# Mutating a minibinder against a DUF1033 family protein

The target was a DUF1033 family protein from Vagococcus coleopterorum.

Target sequence: MYQLQLFIKGIKIVLISEVMTMYQVVTMHGENEPWWFFEDWRDDILTEDSYDDFQVALKAFEKALVNTHTQLPEIKGKDNFLIACWDPQELRYCDDCDEDVQLYHGILLLKDGKKINADGKEAEEAMYYRQKTKCCKRRD

Starting binder: QRFFRRFFGGNPRFRRLPVKYQRFLFNLARMLYAARNNPEEMEEVIELFMDMYEEVAPEYRELFMEMFEEMYEEVMAEAQ

Computed backbone of the complex, before any changes:
Amino acid sequence: MYQLQLFIKGIKIVLISEVMTMYQVVTMHGENEPWWFFEDWRDDILTEDSYDDFQVALKAFEKALVNTHTQLPEIKGKDNFLIACWDPQELRYCDDCDEDVQLYHGILLLKDGKKINADGKEAEEAMYYRQKTKCCKRRD
Amino acid sequence: QRFFRRFFGGNPRFRRLPVKYQRFLFNLARMLYAARNNPEEMEEVIELFMDMYEEVAPEYRELFMEMFEEMYEEVMAEAQ
């Protein structure tokens, strides 16, 4: 863990194995909400953009969310910046099921390609978006 | 290997579930098989199951749980 790069080849080699935290804003379109992360979930990705700063990524996430929700009336979120928007009329016939299945548009903010843990500083921002997506549920 | 076709393709009890739940269990079975030798991954798969179970309509909860339990047993038997 200490600095091995200092003395290779007489001067140093900068830590080649240094890992930077990266955030990804991902948009998806497919037959599953984005929070299940099934084995081949990446097959439904439409766009993926990477950022090295959380606040920059969060801004991009919010912009993608607003753009998507403007076009799609239904919205639901799970903890850690995982949002599904959909139109109840946007269906796809499933031959294997002999039935129509709902299509979802996913918007995700990820950390190093994985969902953001709820117990970090990022989790405080996640609660904000979770609350906004829950207000769309009415029950009678 | 042939479990997925047998279990999901011809099981009349499984077919009584809404197609969304059928598709979920199929995907979960693939994840469960991949995680069969890794306790941490297995725990993550179980957590996914519980997350969906909380959303399952009440009239299907018992059947959904039964199908998961049968699927789990079949996957683990094939993985030994």

All structures and mutation effects here were inferred from computer predictions, not measured.

Step 1. With p.Phe24Val + p.Arg30Ile + p.Asp51Phe, the modelled interface deteriorated. The binder shifted, and its new Phe51 lay against target Trp35, Lys78, Asp79 and Lys115. Binder Val24 still reached target Trp36 and Phe38, but Ile30 could not replace arginine's salt bridges to target Glu39 and Asp40. Binder Arg23 also lost its bridge to target Glu31.

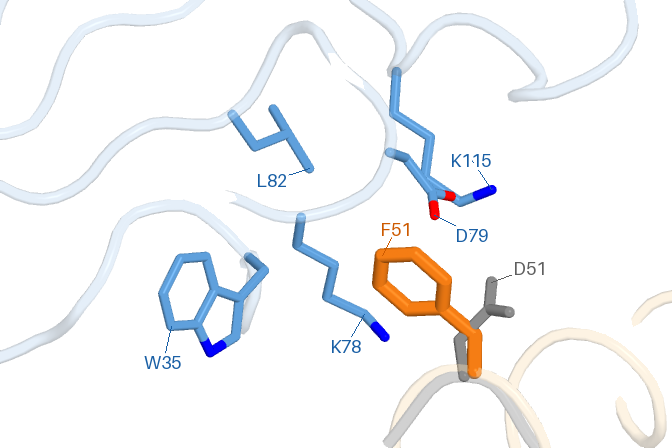
p.Asp51Phe near target Trp35, Lys78, Asp79 and Lys115, with the old binder laid onto the new pose (old side chain gray, new orange, target residues blue). The close-ups each come from a single predicted structure, whose polar contacts are dashed; the description keeps to bonds found in a majority of the models.

Step 2. The pair p.Phe24Val + p.Arg30Glu was predicted to impair binding severely. No reliable arrangement emerged, so only the old contacts offer clues. Valine would cover less of target Trp36 and Phe38 than a ring, and glutamate might be repelled by target Glu39 and Asp40.

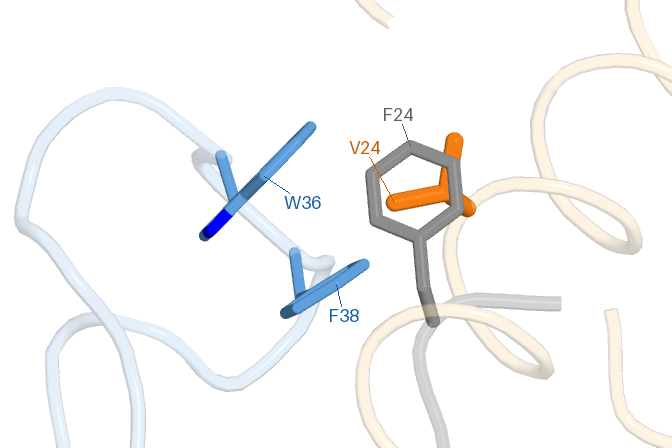
p.Phe24Val beside target Trp36 and Phe38.

Step 3. After p.Arg23Glu + p.Phe24Ile + p.Arg30Gln, the modelled interface deteriorated sharply, leaving the binder's placement uncertain. Both arginines, on binder helix 3, had paired with target carboxylates. Losing their charges along with the ring at 24 probably removed too much at once.

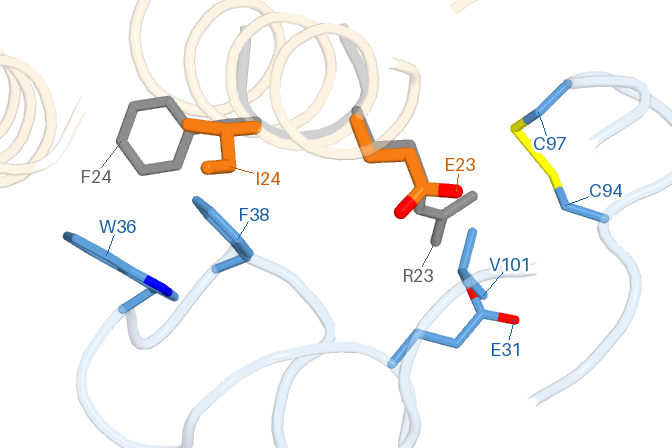
p.Arg23Glu + p.Phe24Ile near target Glu31, Trp36, Phe38 and Cys97, with the variant laid onto the earlier pose.

Step 4. The mutations p.Arg23Tyr + p.Asp51Ala were also predicted to impair binding greatly, with no dependable complex. Tyrosine could not reproduce the salt bridge to target Glu31, and alanine offered less surface to target Trp36. Their effects could not be separated.

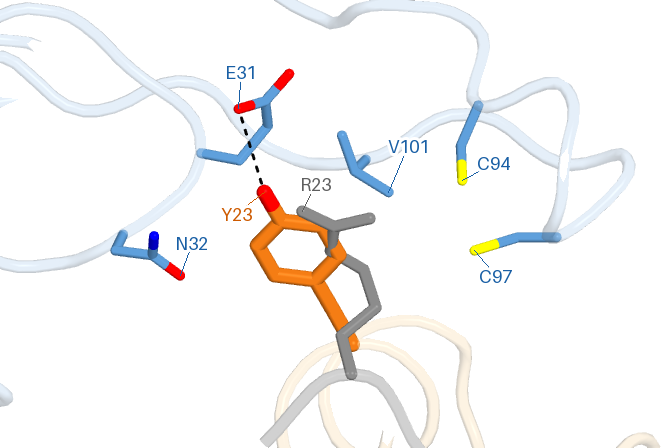
p.Arg23Tyr near target Glu31, Asn32 and Cys97.

Step 5. With p.Arg30Gln + p.Glu55Trp, the modelled interface deteriorated badly, and the binder found no convincing position. Glu55, on binder helix 4, had bridged target Lys76 and Lys78, while Arg30 had bridged target Glu39 and Asp40. Neutral replacements presumably forfeited both attractions.

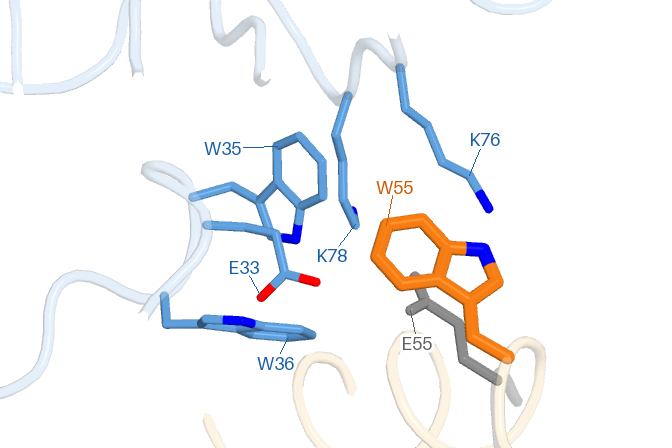
p.Glu55Trp near target Trp36, Lys76 and Lys78.

Step 6. The combination p.Arg30Lys + p.Met52Ile was predicted to improve binding greatly. Binder Lys30 kept only the bridge to target Asp40, but Ile52 touched both target Trp36 and Phe38, where methionine had reached just Trp36. Binder Leu48 also gained Phe38, and Glu55 took up contact with Trp36 as Asp51 largely let go. Fuller burial of the two rings may explain the gain, though neither mutation was tried alone. Both were carried forward in the best design so far.

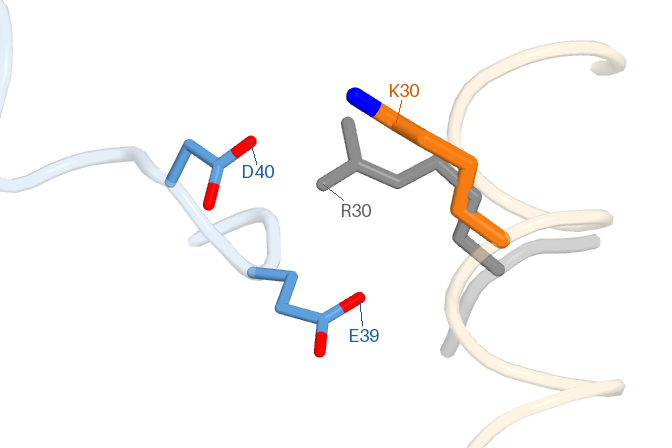
p.Arg30Lys beside target Glu39 and Asp40.

Step 7. Under p.Lys20Met + p.Arg23Asn + p.Asp51Trp, the modelled interface deteriorated steeply, with no trustworthy structure. Binder Lys20 had formed a salt bridge with target Glu33 and a hydrogen bond with Tyr104, and methionine could make neither in its place. Asparagine shortened and neutralized position 23, while tryptophan added bulk where aspartate had only grazed the target.

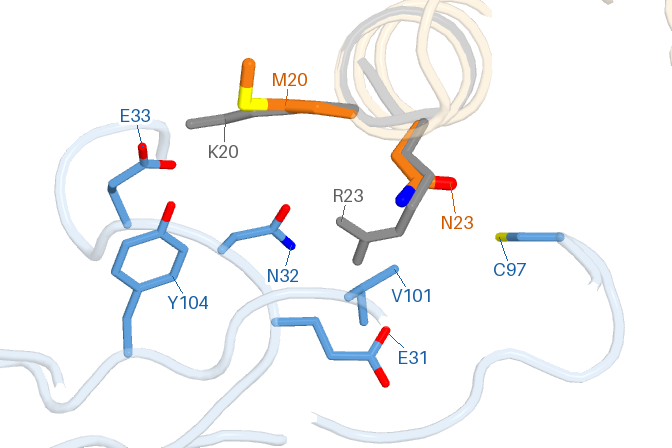
p.Lys20Met + p.Arg23Asn near target Glu31, Glu33 and Tyr104, with the variant laid onto the earlier pose.

Step 8. The mutations p.Val19Ile + p.Asp51Ile were predicted to impair binding heavily. Binder Ile19 still rested on target Cys97 and Glu99, and Ile51 only brushed target Trp36. Elsewhere, binder Lys20 lost its bond to target Tyr104, Leu48 left Trp36, and Met31 gained target Glu39. These modest changes did not fully explain so large a drop.

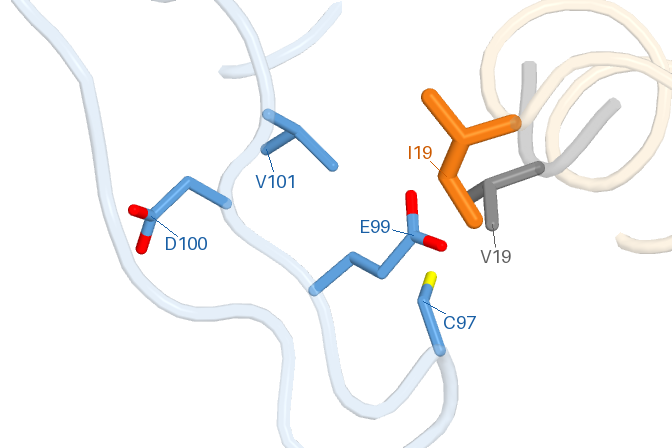
p.Val19Ile near target Cys97, Glu99 and Val101.

Step 9. With p.Arg23Phe + p.Asn27Leu + p.Met31Tyr, the modelled interface deteriorated greatly, and the binder could not be placed reliably. Binder Asn27 and Met31 had both leaned on target Phe38, so their replacements may have crowded that ring. Phenylalanine also gave up arginine's polar links to target Glu31.

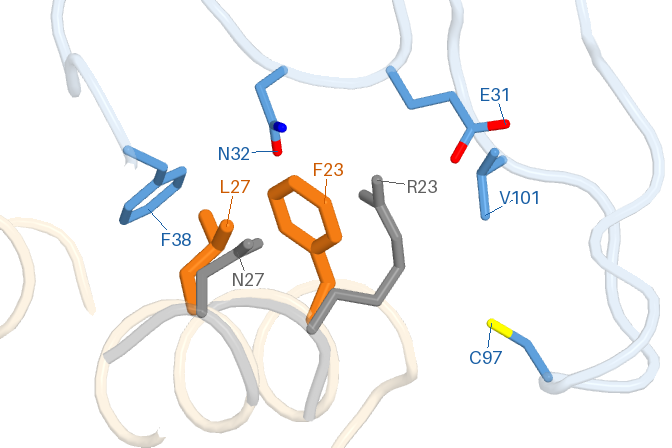
p.Arg23Phe + p.Asn27Leu near target Glu31, Phe38 and Cys97, with the variant laid onto the earlier pose.

Step 10. The set p.Arg23Leu + p.Glu55Asp + p.Tyr72Lys left the modelled interface about as good as before, and was not kept. Binder Leu23 lay against target Glu31 without a salt bridge, so that bridge was dispensable here. The shorter Asp55 held target Lys78 but not Lys76, and position 72 stayed out of contact. New packing of binder Val19 on target Val101, and binder Phe26 on target Asp96, may have compensated.

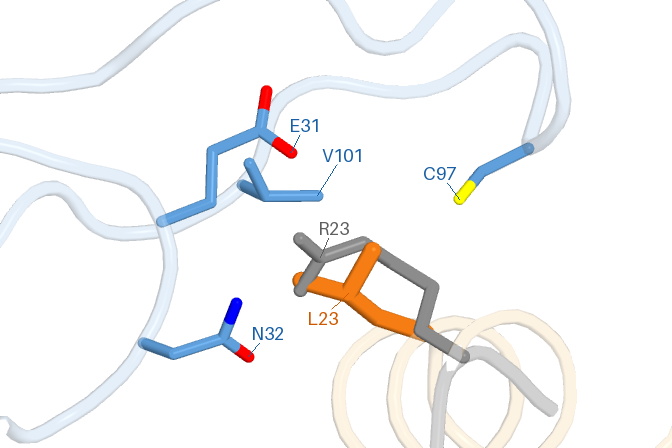
p.Arg23Leu near target Glu31, Cys97 and Val101.

Step 11. The triple p.Lys20Glu + p.Arg23Leu + p.Lys30Arg was predicted to impair binding drastically, and gave no credible complex. Binder Leu23 and Arg30 had each appeared in well-defined complexes. Suspicion therefore fell on Glu20, which would face target Glu33 with a like charge, although it was not isolated.

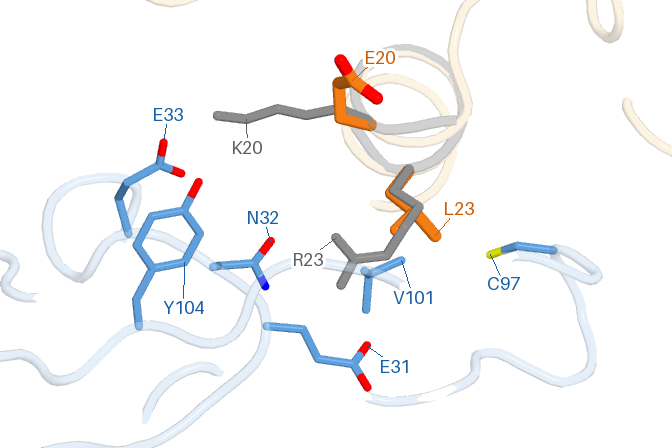
p.Lys20Glu + p.Arg23Leu near target Glu31, Glu33 and Tyr104, with the variant laid onto the earlier pose.

Step 12. After p.Phe24Asp + p.Met31Val + p.Ile52Val, the modelled interface deteriorated. The binder moved, and its Asp24 sat near the like-charged target Glu33 instead of covering Trp36 and Phe38. Binder Val31 touched both rings, but Val52 kept only Trp36, and Val19 and Arg23 left target Cys97. New hydrogen bonds to target Asn32 apparently did not make up for this.

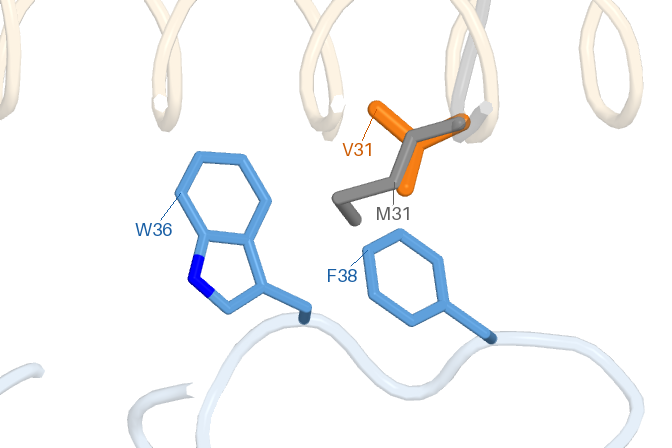
p.Met31Val beside target Trp36 and Phe38, with the old binder laid onto the new pose.

Step 13. A large impairment of binding was predicted for p.Arg23Asn + p.Lys30His + p.Glu55Lys, whose position on the target was unresolved. All three original residues had made salt bridges. Asparagine and a mostly neutral histidine were unlikely to sustain those to target Glu31 and Asp40, and binder Lys55 would probably repel target Lys76 and Lys78.

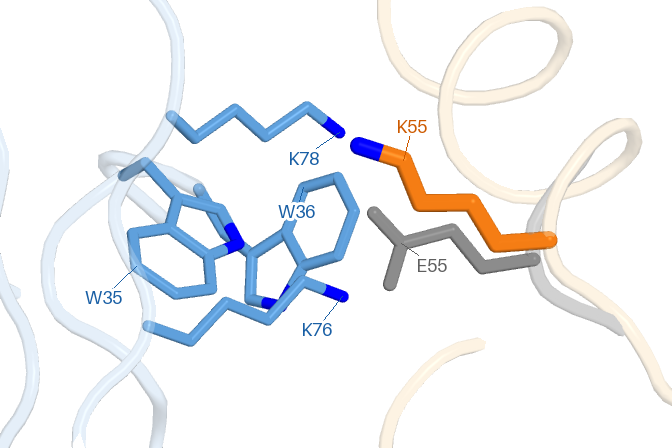
p.Glu55Lys near target Trp36, Lys76 and Lys78, with the variant laid onto the earlier pose.

Step 14. With p.Val19Tyr + p.Leu48Trp, the modelled interface deteriorated severely, and no clear binding mode remained. Binder Val19 had fitted against target Cys97 and Glu99, and Leu48 against target Trp36 and Phe38. One or both sites may have lacked room for a large ring.

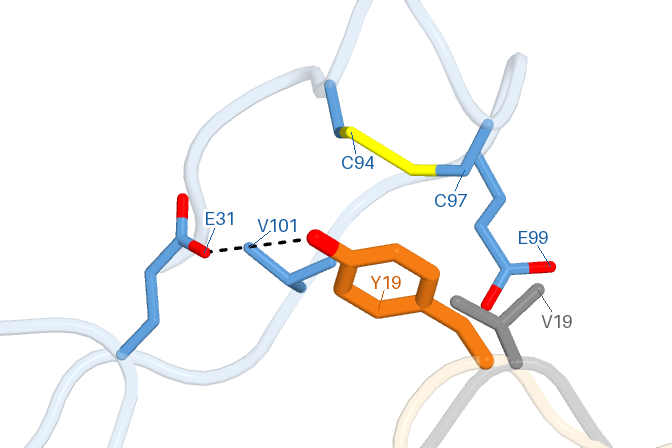
p.Val19Tyr near target Cys97, Glu99 and Val101.

Step 15. The mutations p.Gln22Arg + p.Phe24Tyr + p.Ala34His were predicted to improve binding. Where glutamine had made no lasting contact, binder Arg22 bridged target Glu99 and hydrogen-bonded to the backbone of Cys97. Binder Tyr24 kept a ring on target Trp36 and Phe38 while adding a hydrogen bond to Glu33. Binder His34 bonded to target Glu39, which alanine had scarcely reached. These gains, with new packing on target Val101, seemed to outweigh lost hydrogen bonds from binder Lys20 and Arg23. Credit could not be divided, and all three joined the best design so far.

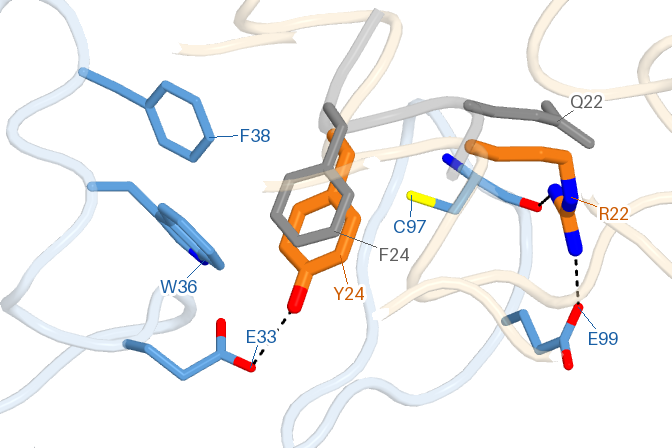
p.Gln22Arg + p.Phe24Tyr near target Glu33, Trp36, Phe38, Cys97 and Glu99.

Step 16. For p.Gln1Ser + p.Lys20Arg + p.Glu70Met, predicted binding was essentially unchanged, and the mutations were not retained. Binder positions 1 and 70 made no steady target contact. Arg20 preserved the bridge to target Glu33 but approached the positive target Lys76 and Arg138, perhaps offsetting a new contact between binder Leu28 and target Phe38.

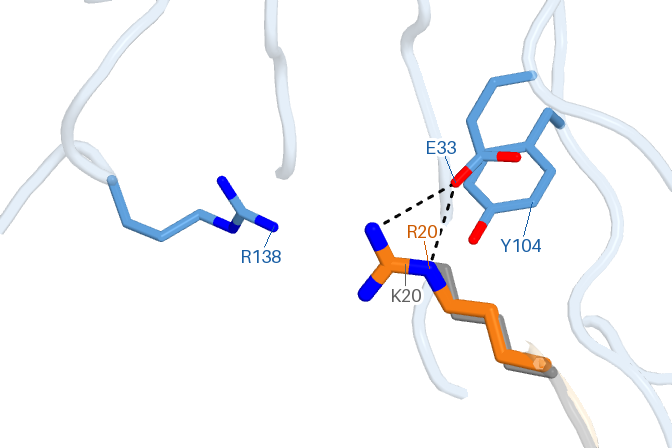
p.Lys20Arg near target Glu33, Tyr104 and Arg138.

The best design overall came from step 15. It carried p.Gln22Arg + p.Phe24Tyr + p.Arg30Lys + p.Ala34His + p.Met52Ile, and its confidently modelled interface was greatly improved over the start.

Final binder: QRFFRRFFGGNPRFRRLPVKYRRYLFNLAKMLYHARNNPEEMEEVIELFMDIYEEVAPEYRELFMEMFEEMYEEVMAEAQ

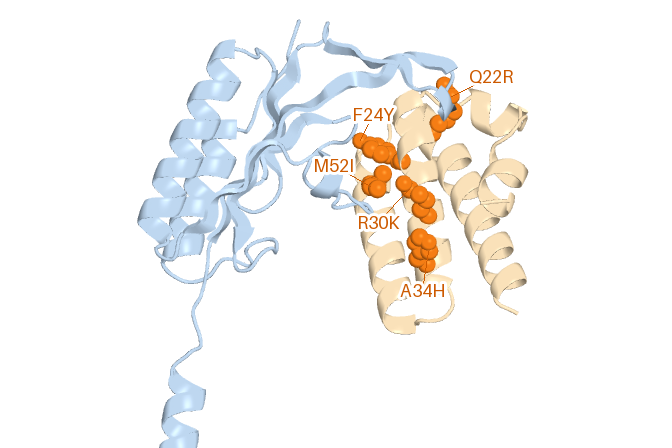
The whole final complex, with the target pale blue, the binder pale orange and side chains differing from the start as orange spheres.

The predictions favored a binder that covered the target's loop residues Trp36 and Phe38. That meant an aromatic ring at binder position 24, with Leu48 and Ile52 against both target rings and Asn27 and Met31 beside Phe38. A compact Val19 suited the second patch, around target Cys97, Glu99 and Val101.

Around this core, the predictions favored complementary polar groups. Positive binder residues at 20, 22 and 23 met target Glu33, Glu99 and Glu31, although leucine at 23 was tolerated in one combination. Binder Tyr24 and His34 hydrogen-bonded to target Glu33 and Glu39, and an acid at binder 55 faced target Lys76 and Lys78. Binder Lys30 was retained, though its salt bridge was not among the final contacts.

The predictions argued against like charges across the interface, losing the ring at binder 24, removing the positive charge at 20 or 30, enlarging Val19 or Leu48, and hydrophobic replacements for Asp51. Because mutations always came in groups, these preferences remained inferences from combinations.